# Nanobody variants against a Brachyspira CopG domain protein

Target, the CopG domain DNA-binding protein from Brachyspira: MVLELPSTLKKNIENIAKEKNISESKLIENAIIEYLEDYYDYKIILEAEERLKKGEELYSIDEVKKDLNIK

Starting nanobody (both chains numbered sequentially): QVQLQESGGGLVQPGGSLRLSCAASGSVLSNNIVGWYRQDPGKGRELVALILSSGRTDYAGSVKGRFTISRDNAKNTVYLEMSSLKPEDTAVYYCNAAVRISRYDADFFWGQGTQVTVSS

Predicted starting complex, target first:
């Protein structure tokens, strides 16, 4: 994969990497990992919302059992 | 076995404040996704406040600026501080914890709910 970044962003990355005493690559990697963590968290929340919508139409008793069942 | 228990609900006048608590019997609230949902009678549950595994928070537009979700890992407790309460905030409030199994899958745990009533 090849990344083409605006020059303003490249300059900000260079400056922040210097301040943190880390490589530009490490800075970018950390930022992407943080974004991906939140992204997948929202995917899980979207799944919970879809289950609630479907559960309301089909089975309220099953929802109560899930609320009380603990791994 | 994980159990969630909400507390702190009650009757309050418009403009008032309440602090809801969600306590867990295990350490499932740390580093997991925790949300506060609310439900009017005969309607679906609405997600109103969220704290992500990273600790970042998010809110429904209807409560932004009035509600604050927070997490105390030492007490294994998540809070919802509600201020400037309106009659429209009247609902049963549920705590939900999502414990990740994989990138796209989690186990969900619900409390039994606590009633919040905002009335003059």
């Amino acid at each position: 994969m090849v990344l083409e970044l605006p020059s303003t962003l490249k300059k900000n990355i260079e400056n922040i990497a210097k301040e943190k005493n880390i490589s530009e690559s490490k800075l970018i990697e950390n930022a992407i990992i943080e974004y991906l963590e939140d992204y997948y968290d929202y995917k899980i929340i979207l799944e919970a919302e879809e289950r609630l919508k479907k559960g309301e139409e089909l089975y309220s008793i099953d929802e109560v059992k899930k609320d009380l069942n603990i791994k | 076995q994980v159990q969630l228990q909400e507390s702190g609900g009650g009757l309050v006048q418009p403009g008032g404040s309440l602090r809801l608590s969600c306590a867990a019997s295990g350490s499932v609230l740390s580093n997991n996704i925790v949300g506060w949902y609310r439900q009017d009678p005969g309607k679906g549950r609405e997600l109103v406040a969220l704290i992500l595994s990273s600790g970042r928070t998010d809110y429904a537009g209807s409560v932004k600026g009035r509600f604050t979700i927070s997490r105390d890992n030492a007490k294994n407790t998540v809070y919802l501080e509600m201020s400037s309460l309106k009659p429209e905030d009247t609902a049963v409030y549920y705590c939900n914890a999502a414990v990740r199994i994989s990138r796209y899958d989690a186990d969900f745990f619900w409390g039994q709910g606590t009633q919040v009533t905002v009335s003059s």

All structures and outcomes below are computed predictions, and none has been tested in the laboratory.

## Arg103 to Met, Tyr104 to Val, Phe108 to Tyr

In the nanobody's CDR3, Arg103 and Tyr104 lay against target Tyr40, and Phe108 against target Ile44, Ala48 and Arg51. The mutations were predicted to leave binding about unchanged, so the starting design remained the incumbent. The pose shifted, but these contacts survived, and Tyr108 added a hydrogen bond to the Ile44 backbone without evident net benefit.

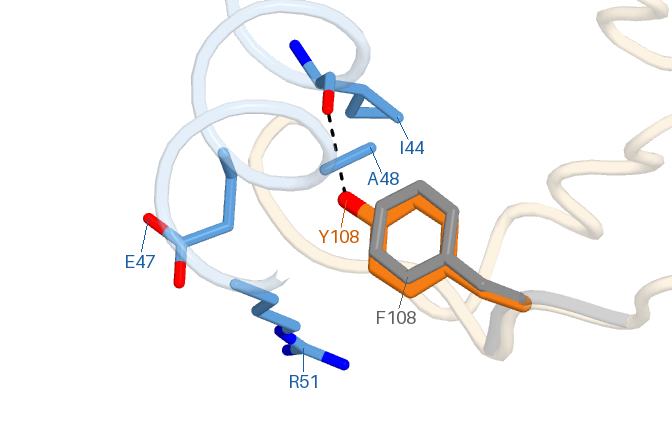
Phe108 to Tyr beside target Ile44, Glu47, Ala48 and Arg51, with the old binder overlaid on the new pose (old side chain gray, new orange, target blue). The close-ups each come from a single predicted structure, whose polar contacts are dashed; the discussion ignores those that don't recur across predictions.

## Asp107 to Gly, Phe108 to Arg

Asp107 had no steady partner, whereas Phe108 covered target Ile44, Ala48 and Arg51. This variant was expected to be a weaker binder. Gly107 stayed unengaged and Arg108 kept only Ala48, suggesting that a flexible, charged chain replaced the ring poorly.

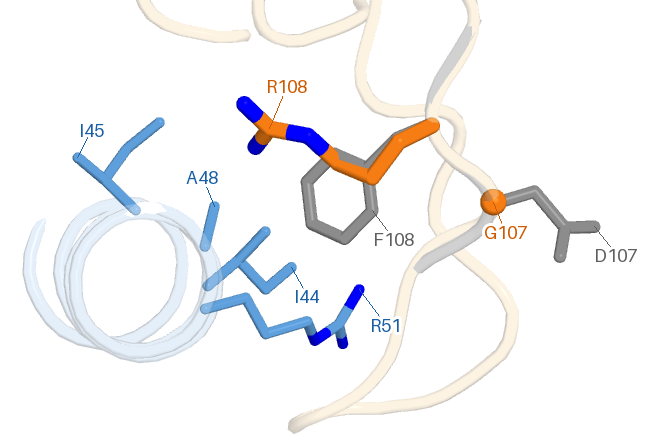
Phe108 to Arg and Asp107 to Gly near target Ile44, Ala48 and Arg51, with the old binder overlaid on the new pose.

## Arg103 to Asn, Asp107 to Gly

Arg103 touched target Tyr40, and Asp107 lacked a lasting contact. Together the mutations were predicted to improve binding, and the variant became the incumbent. Asn103 retained Tyr40, while Gly107 skimmed target Tyr59 to Ile61 and Val64. In a shifted pose, nanobody Val99 reached target Ile61, Leu47 met target Glu49, and Arg100 hydrogen-bonded to the target Glu37 backbone. Glycine may have helped the loop settle, although it had not sufficed alongside Arg108.

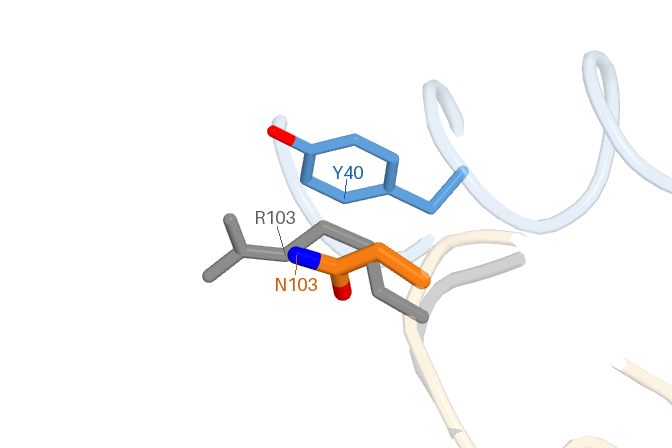
Arg103 to Asn beside target Tyr40, with the old binder overlaid on the new pose.

## Leu50 to Met, Val99 to Asn, Arg100 to Phe

CDR2 Leu50 contacted target Tyr42 and Ile45, and Val99 touched target Ile61. Arg100 lay along target Tyr40 and Ile44, bonded to the Glu37 backbone and formed a salt bridge with Asp41. The combination was predicted to impair binding severely. No reliable pose emerged, so losing the charge pair was only one plausible cause.

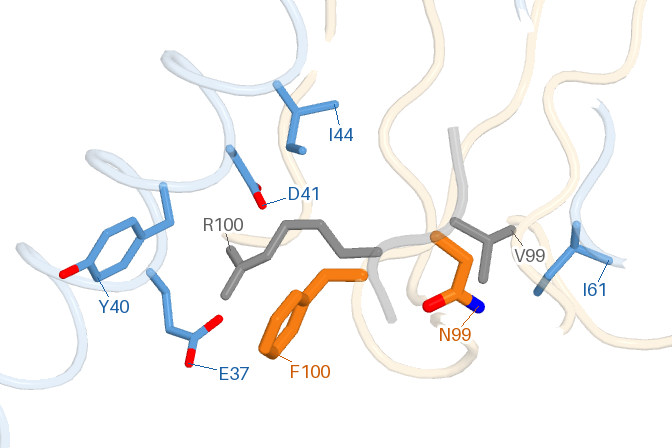
Arg100 to Phe and Val99 to Asn, overlaid on the earlier pose, near target Glu37, Tyr40, Asp41 and Ile61.

## Ile33 to Val, Leu52 to Val

CDR1 Ile33 rested on target Asp41, Ile44 and Ile45, and CDR2 Leu52 on target Asp38, Asp41 and Tyr42. A weaker binder was expected. Val33 lost Ile44 and Val52 lost Asp38, probably because the shorter side chains filled less of the helix surface.

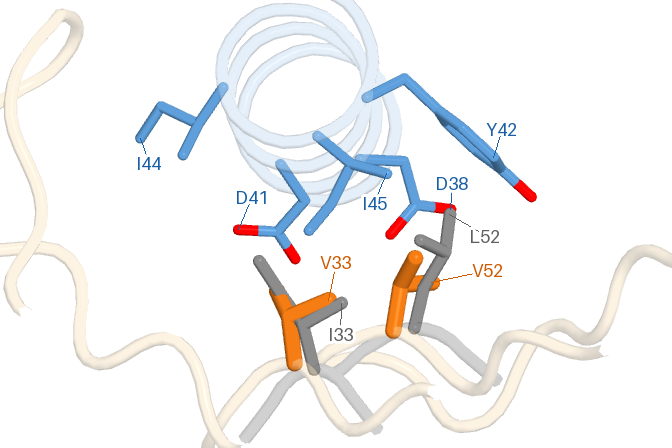
Leu52 to Val and Ile33 to Val against target Asp38, Asp41, Tyr42, Ile44 and Ile45.

## Ser54 to Gly, Ile101 to Pro

Ser54 in CDR2 hydrogen-bonded to target Asp38, while Ile101 in CDR3 met target Ile61 and Val64. These mutations were predicted to impair binding greatly. Gly54 lost the bond, Pro101 moved to target Leu68, and nanobody Val99, Asn103 and Tyr104 lost their partners. Proline's constrained backbone may have reshaped the loop.

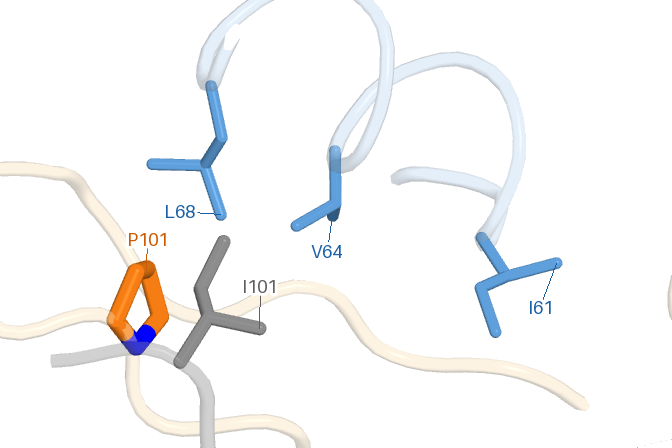
Ile101 to Pro near target Ile61, Val64 and Leu68.

## Arg100 to Lys, Asp105 to Asn, Ala106 to Asn

Arg100 engaged target Glu37, Tyr40, Asp41 and Ile44, Asp105 grazed target Ile44 and Leu68, and Ala106 sat on Ile44. The variant was expected to be a weaker binder. The pose moved, and although Asn106 bonded to target Glu47, Lys100 and Asn105 found no steady partners. CDR3's loss of contact with target Tyr40 probably contributed.

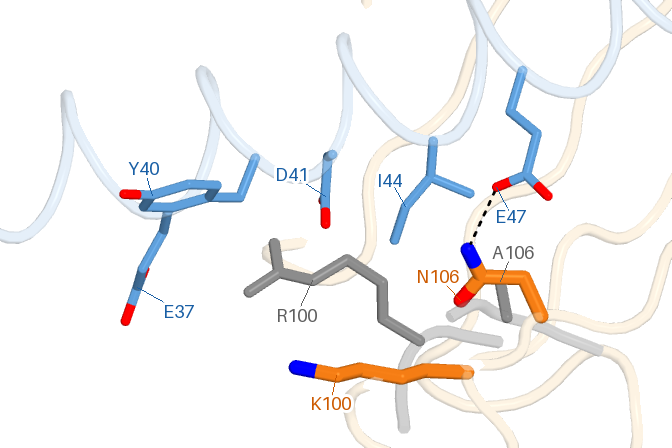
Arg100 to Lys and Ala106 to Asn near target Glu37, Tyr40, Asp41, Ile44 and Glu47.

## Leu52 to Asn, Tyr104 to Phe

Nanobody Leu52 covered target Asp38, Asp41 and Tyr42, and Tyr104 touched target Tyr40. A much weaker binder was expected, and the complex could not be modelled with confidence. Replacing leucine with a polar amide was the more drastic change, but its effect was not isolated.

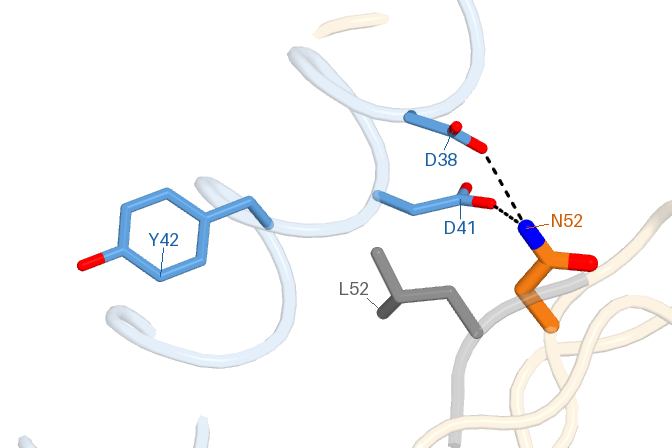
Leu52 to Asn beside target Asp38, Asp41 and Tyr42.

## Arg100 to Lys, Ile101 to Tyr, Asn103 to Pro

Arg100 paired with target Asp41, Ile101 contacted target Ile61 and Val64, and Asn103 met target Tyr40. Predicted binding hardly changed, and the incumbent stayed. Lys100 formed salt bridges with target Glu37 and Asp41, Tyr101 kept Ile61, and Pro103 only brushed Tyr40 and Ile44. Lysine thus appeared able to serve the acidic patch in this setting.

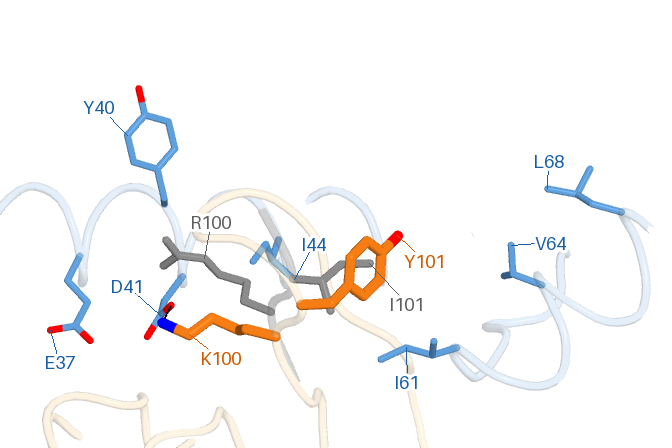
Arg100 to Lys and Ile101 to Tyr near target Glu37, Asp41, Ile61 and Val64.

## Ser54 to Arg, Asp105 to Thr, Phe109 to Ser

Ser54 bonded to target Asp38, Asp105 lightly touched target Ile44 and Leu68, and Phe109 lay on target Ile61. The variant was expected to be a stronger binder and replaced the incumbent. Arg54 formed salt bridges with target Glu34, Glu37 and Asp38, a cluster well suited to a long, positive side chain. Thr105 and Ser109 made only light contact, but nanobody Val2 reached Ile61 and Phe108 gained a backbone hydrogen bond to it. Either region could have supplied the gain.

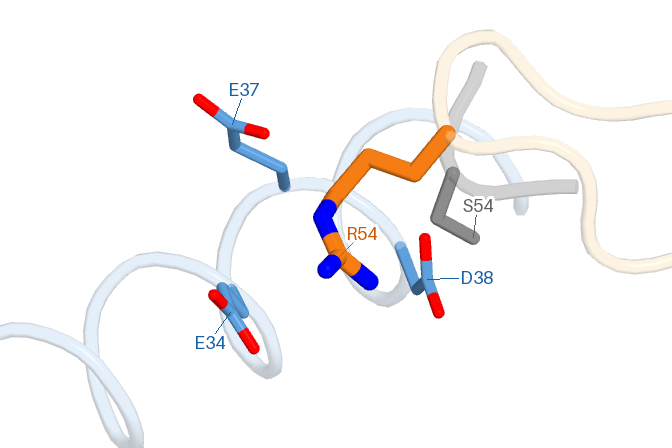
Ser54 to Arg beside target Glu34, Glu37 and Asp38.

## Ile101 to Tyr, Tyr104 to Ile

Ile101 now touched target Val64 and Leu68, and Tyr104 still met target Tyr40. The pair was predicted to improve binding and was carried forward. Tyr101 spread across target Val64, Lys65, Leu68 and Ile70, while Ile104 merely skirted Ile44 and Glu47. Broader hydrophobic coverage was a plausible reason, though it depended on context: the earlier Tyr101 variant had reached only Ile61 there and brought no gain.

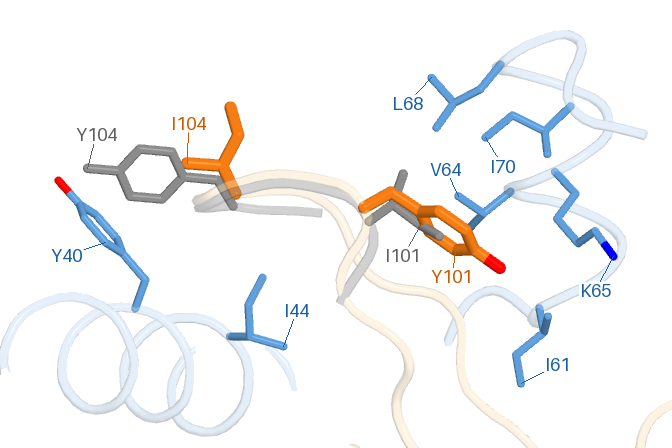
Ile101 to Tyr and Tyr104 to Ile near target Tyr40, Val64, Lys65, Leu68 and Ile70.

## Arg54 to Ser, Asp58 to His, Asn103 to Gly

Arg54 bridged target Glu34, Glu37 and Asp38, Asp58 in CDR2 hydrogen-bonded to target Tyr42, and Asn103 touched target Tyr40. The mutations were predicted to impair binding. His58 preserved its bond, but Gly103 scarcely reached Tyr40 and Ser54 bonded only to Asp38. A new salt bridge from nanobody Arg56 to Asp38 apparently did not compensate for those lost.

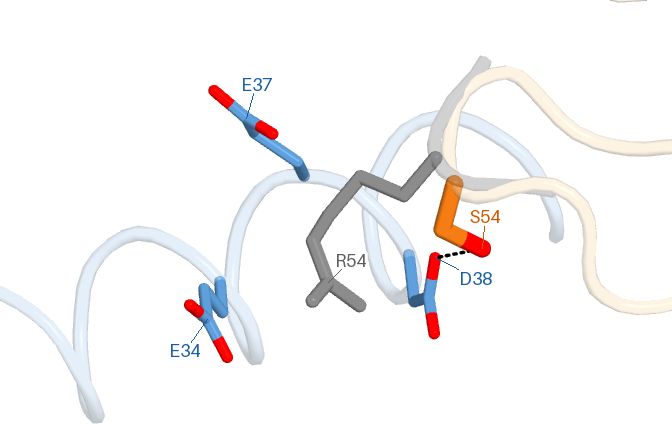
Arg54 to Ser beside target Glu34, Glu37 and Asp38.

## Asp58 to Glu, Gly107 to Met

Asp58 bonded to target Tyr42, and Gly107 lay loosely beside target Tyr59 to Ile61 and Val64. This variant was expected to be a far weaker binder. Glu58 kept Tyr42, and Met107 gained target Leu52 and Leu58, plus backbone bonds to Tyr59 and Ile61. However, nanobody Arg100 lost target Glu37 and Tyr40 and paired with Glu47, suggesting that the added bulk displaced CDR3.

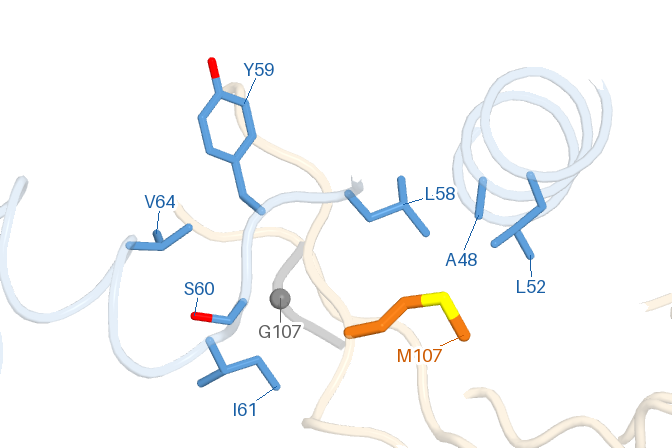
Gly107 to Met near target Leu52, Leu58, Tyr59 and Ile61.

## Arg56 to Val, Asp58 to Ile, Val99 to Met

Arg56 and Asp58 in CDR2 both contacted target Tyr42, and Val99 touched target Ile61. A severe impairment of binding was predicted, with no dependable pose. Isoleucine could not reproduce the hydrogen bond to Tyr42, but any of the mutations might have been responsible.

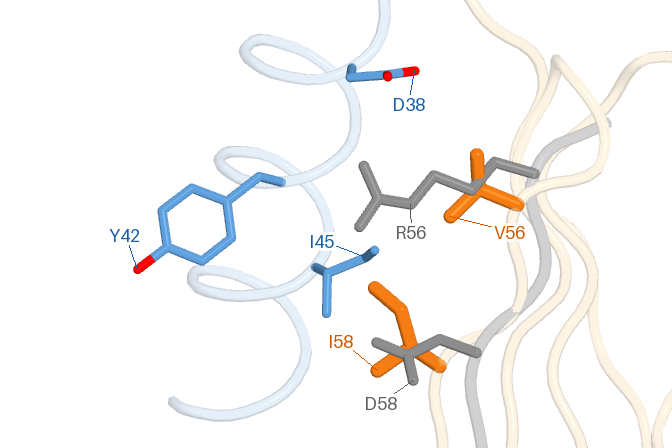
Arg56 to Val and Asp58 to Ile near target Asp38, Tyr42 and Ile45.

## Leu50 to Asn, Val99 to Ile, Phe108 to Met

Leu50 met target Tyr42 and Ile45, and Val99 met target Ile61. Phe108 covered target Ala48 and Leu58, with backbone bonds to Tyr59 and Ile61. The result was expected to be a much weaker binder. Ile99 kept its contact and the backbone bonds held, but Asn50 lost Tyr42 and Met108 lost Leu58, pointing to poorer hydrophobic coverage.

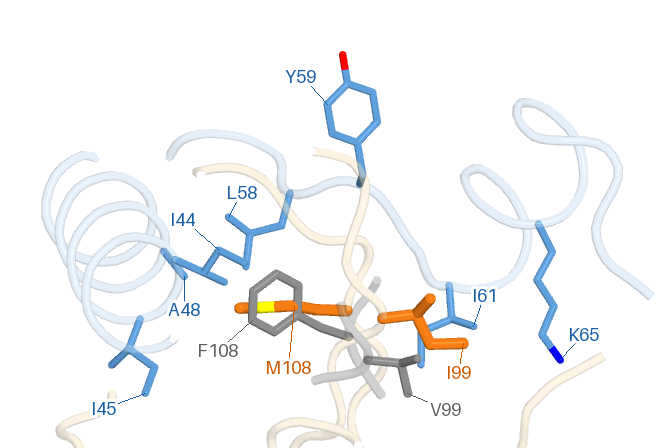
Phe108 to Met and Val99 to Ile near target Ala48, Leu58, Tyr59 and Ile61.

## Leu52 to Ile, Arg56 to Met

Nanobody Leu52 rested on target Asp38, Asp41 and Tyr42, and Arg56 also touched Tyr42. The mutations were predicted to impair binding sharply, and no trustworthy pose was found. Isoleucine's different branching may have fitted poorly, or removing a positive charge near this acidic helix may have mattered.

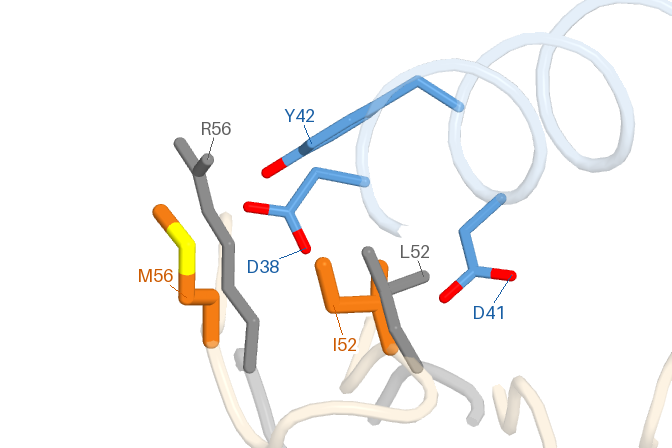
Leu52 to Ile and Arg56 to Met beside target Asp38, Asp41 and Tyr42.

## Arg54 to His, Asn96 to Tyr, Arg100 to Lys

Arg54 paired with target Glu34, Glu37 and Asp38, Asn96 in CDR3 grazed target Leu58, and Arg100 engaged target Glu37, Tyr40, Asp41 and Ile44. A far weaker binder was expected. Tyr96 reached target Ile45, and Lys100 kept only Asp41 and Ile44. His54, shorter and largely uncharged, contacted just Glu37, so its lost salt bridges probably contributed.

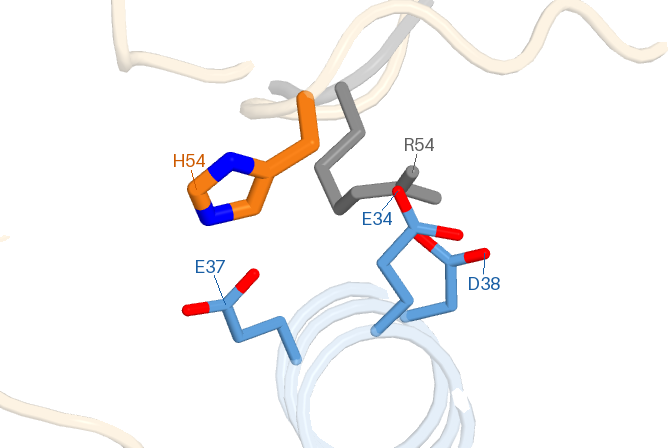
Arg54 to His beside target Glu34, Glu37 and Asp38.

## Tyr101 to Phe, Ile104 to Val

Tyr101 lay across target Val64, Lys65, Leu68 and Ile70, while Ile104 brushed target Ile44 and Glu47. The pair was predicted to impair binding substantially. Phe101 kept those partners and added Ile61, Val104 met Val64, and framework Trp110 lost target Leu58. These contacts did not explain so large a decline.

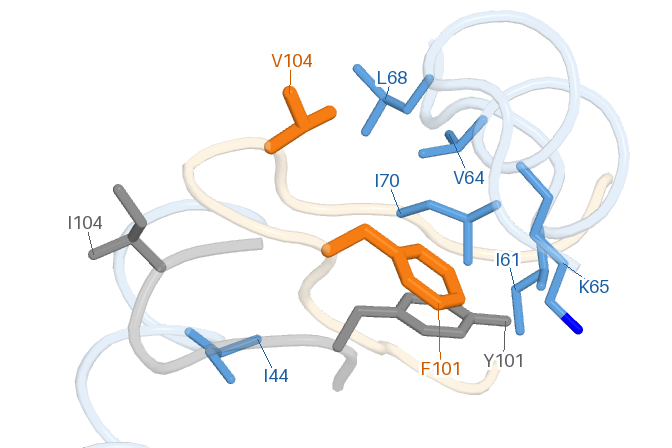
Tyr101 to Phe and Ile104 to Val near target Ile61, Val64, Lys65, Leu68 and Ile70.

## Asn103 to Gln, Phe108 to Gln

Asn103 touched target Tyr40, and Phe108 covered target Ala48 and Leu58 while bonding to the Tyr59 and Ile61 backbone. The variant was expected to be a weaker binder. Gln103 added a hydrogen bond to Tyr40 and Gln108 kept the backbone bonds, but contact with Ala48 disappeared. An amide probably suited this nonpolar patch less than a ring.

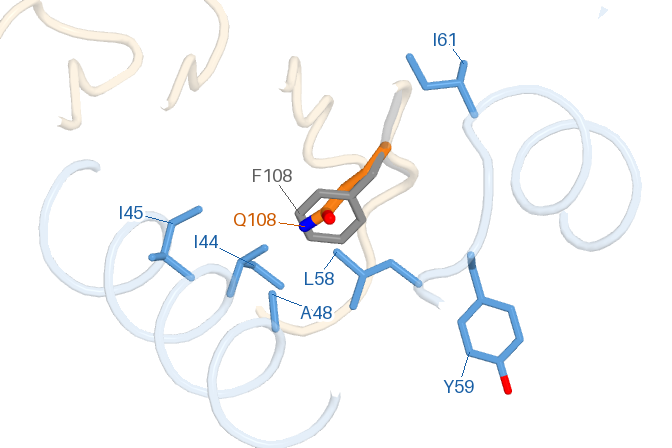
Phe108 to Gln near target Ala48, Leu58, Tyr59 and Ile61.

## The final design and the target's preferences

The best design overall was the incumbent formed by Ile101 to Tyr and Tyr104 to Ile, which also carried Arg54, Asn103, Thr105, Gly107 and Ser109. Its interface was modelled with confidence, and it was expected to be a far stronger binder than the starting nanobody.

Final sequence: QVQLQESGGGLVQPGGSLRLSCAASGSVLSNNIVGWYRQDPGKGRELVALILSRGRTDYAGSVKGRFTISRDNAKNTVYLEMSSLKPEDTAVYYCNAAVRYSNITAGFSWGQGTQVTVSS

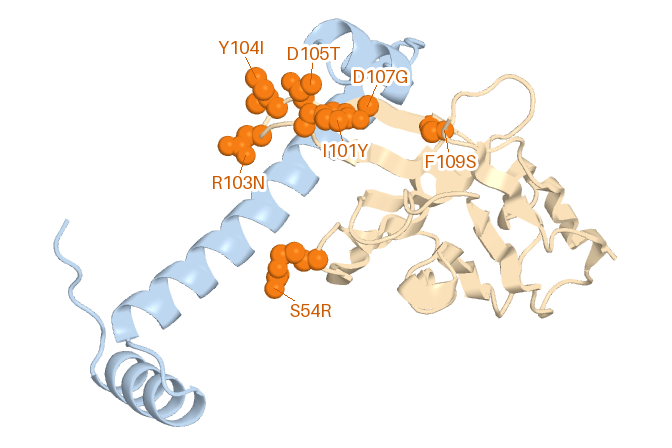
The final complex, with the target pale blue, the binder pale orange and side chains that differ from the start as orange spheres.

Because mutations were always combined, preferences at single positions remained inferences. The predictions favored long, positive side chains against the target's acidic helix: nanobody Arg54 for Glu34, Glu37 and Asp38, and Arg100 for Asp41, where lysine was an inconsistent substitute. Nanobody Ser53 also hydrogen-bonded to Asp41. Around target Tyr42 and Ile45, they favored keeping the aliphatic Ile33, Leu50 and Leu52, together with Arg56 and the hydrogen-bonding Asp58.

On the target's more hydrophobic surface, the predictions favored Val99 against Ile61 and Tyr101, accompanied by Ile104, across Val64, Lys65, Leu68 and Ile70. They also favored an aromatic ring at 108 over target Ala48 and Leu58, with its backbone bonded to Tyr59 and Ile61 and a glycine before it. They disfavored designs that removed the positive charges, shortened or added polarity to the leucines, lost the ring at 108, or placed proline at 101 or bulk at 107, even when new contacts formed elsewhere.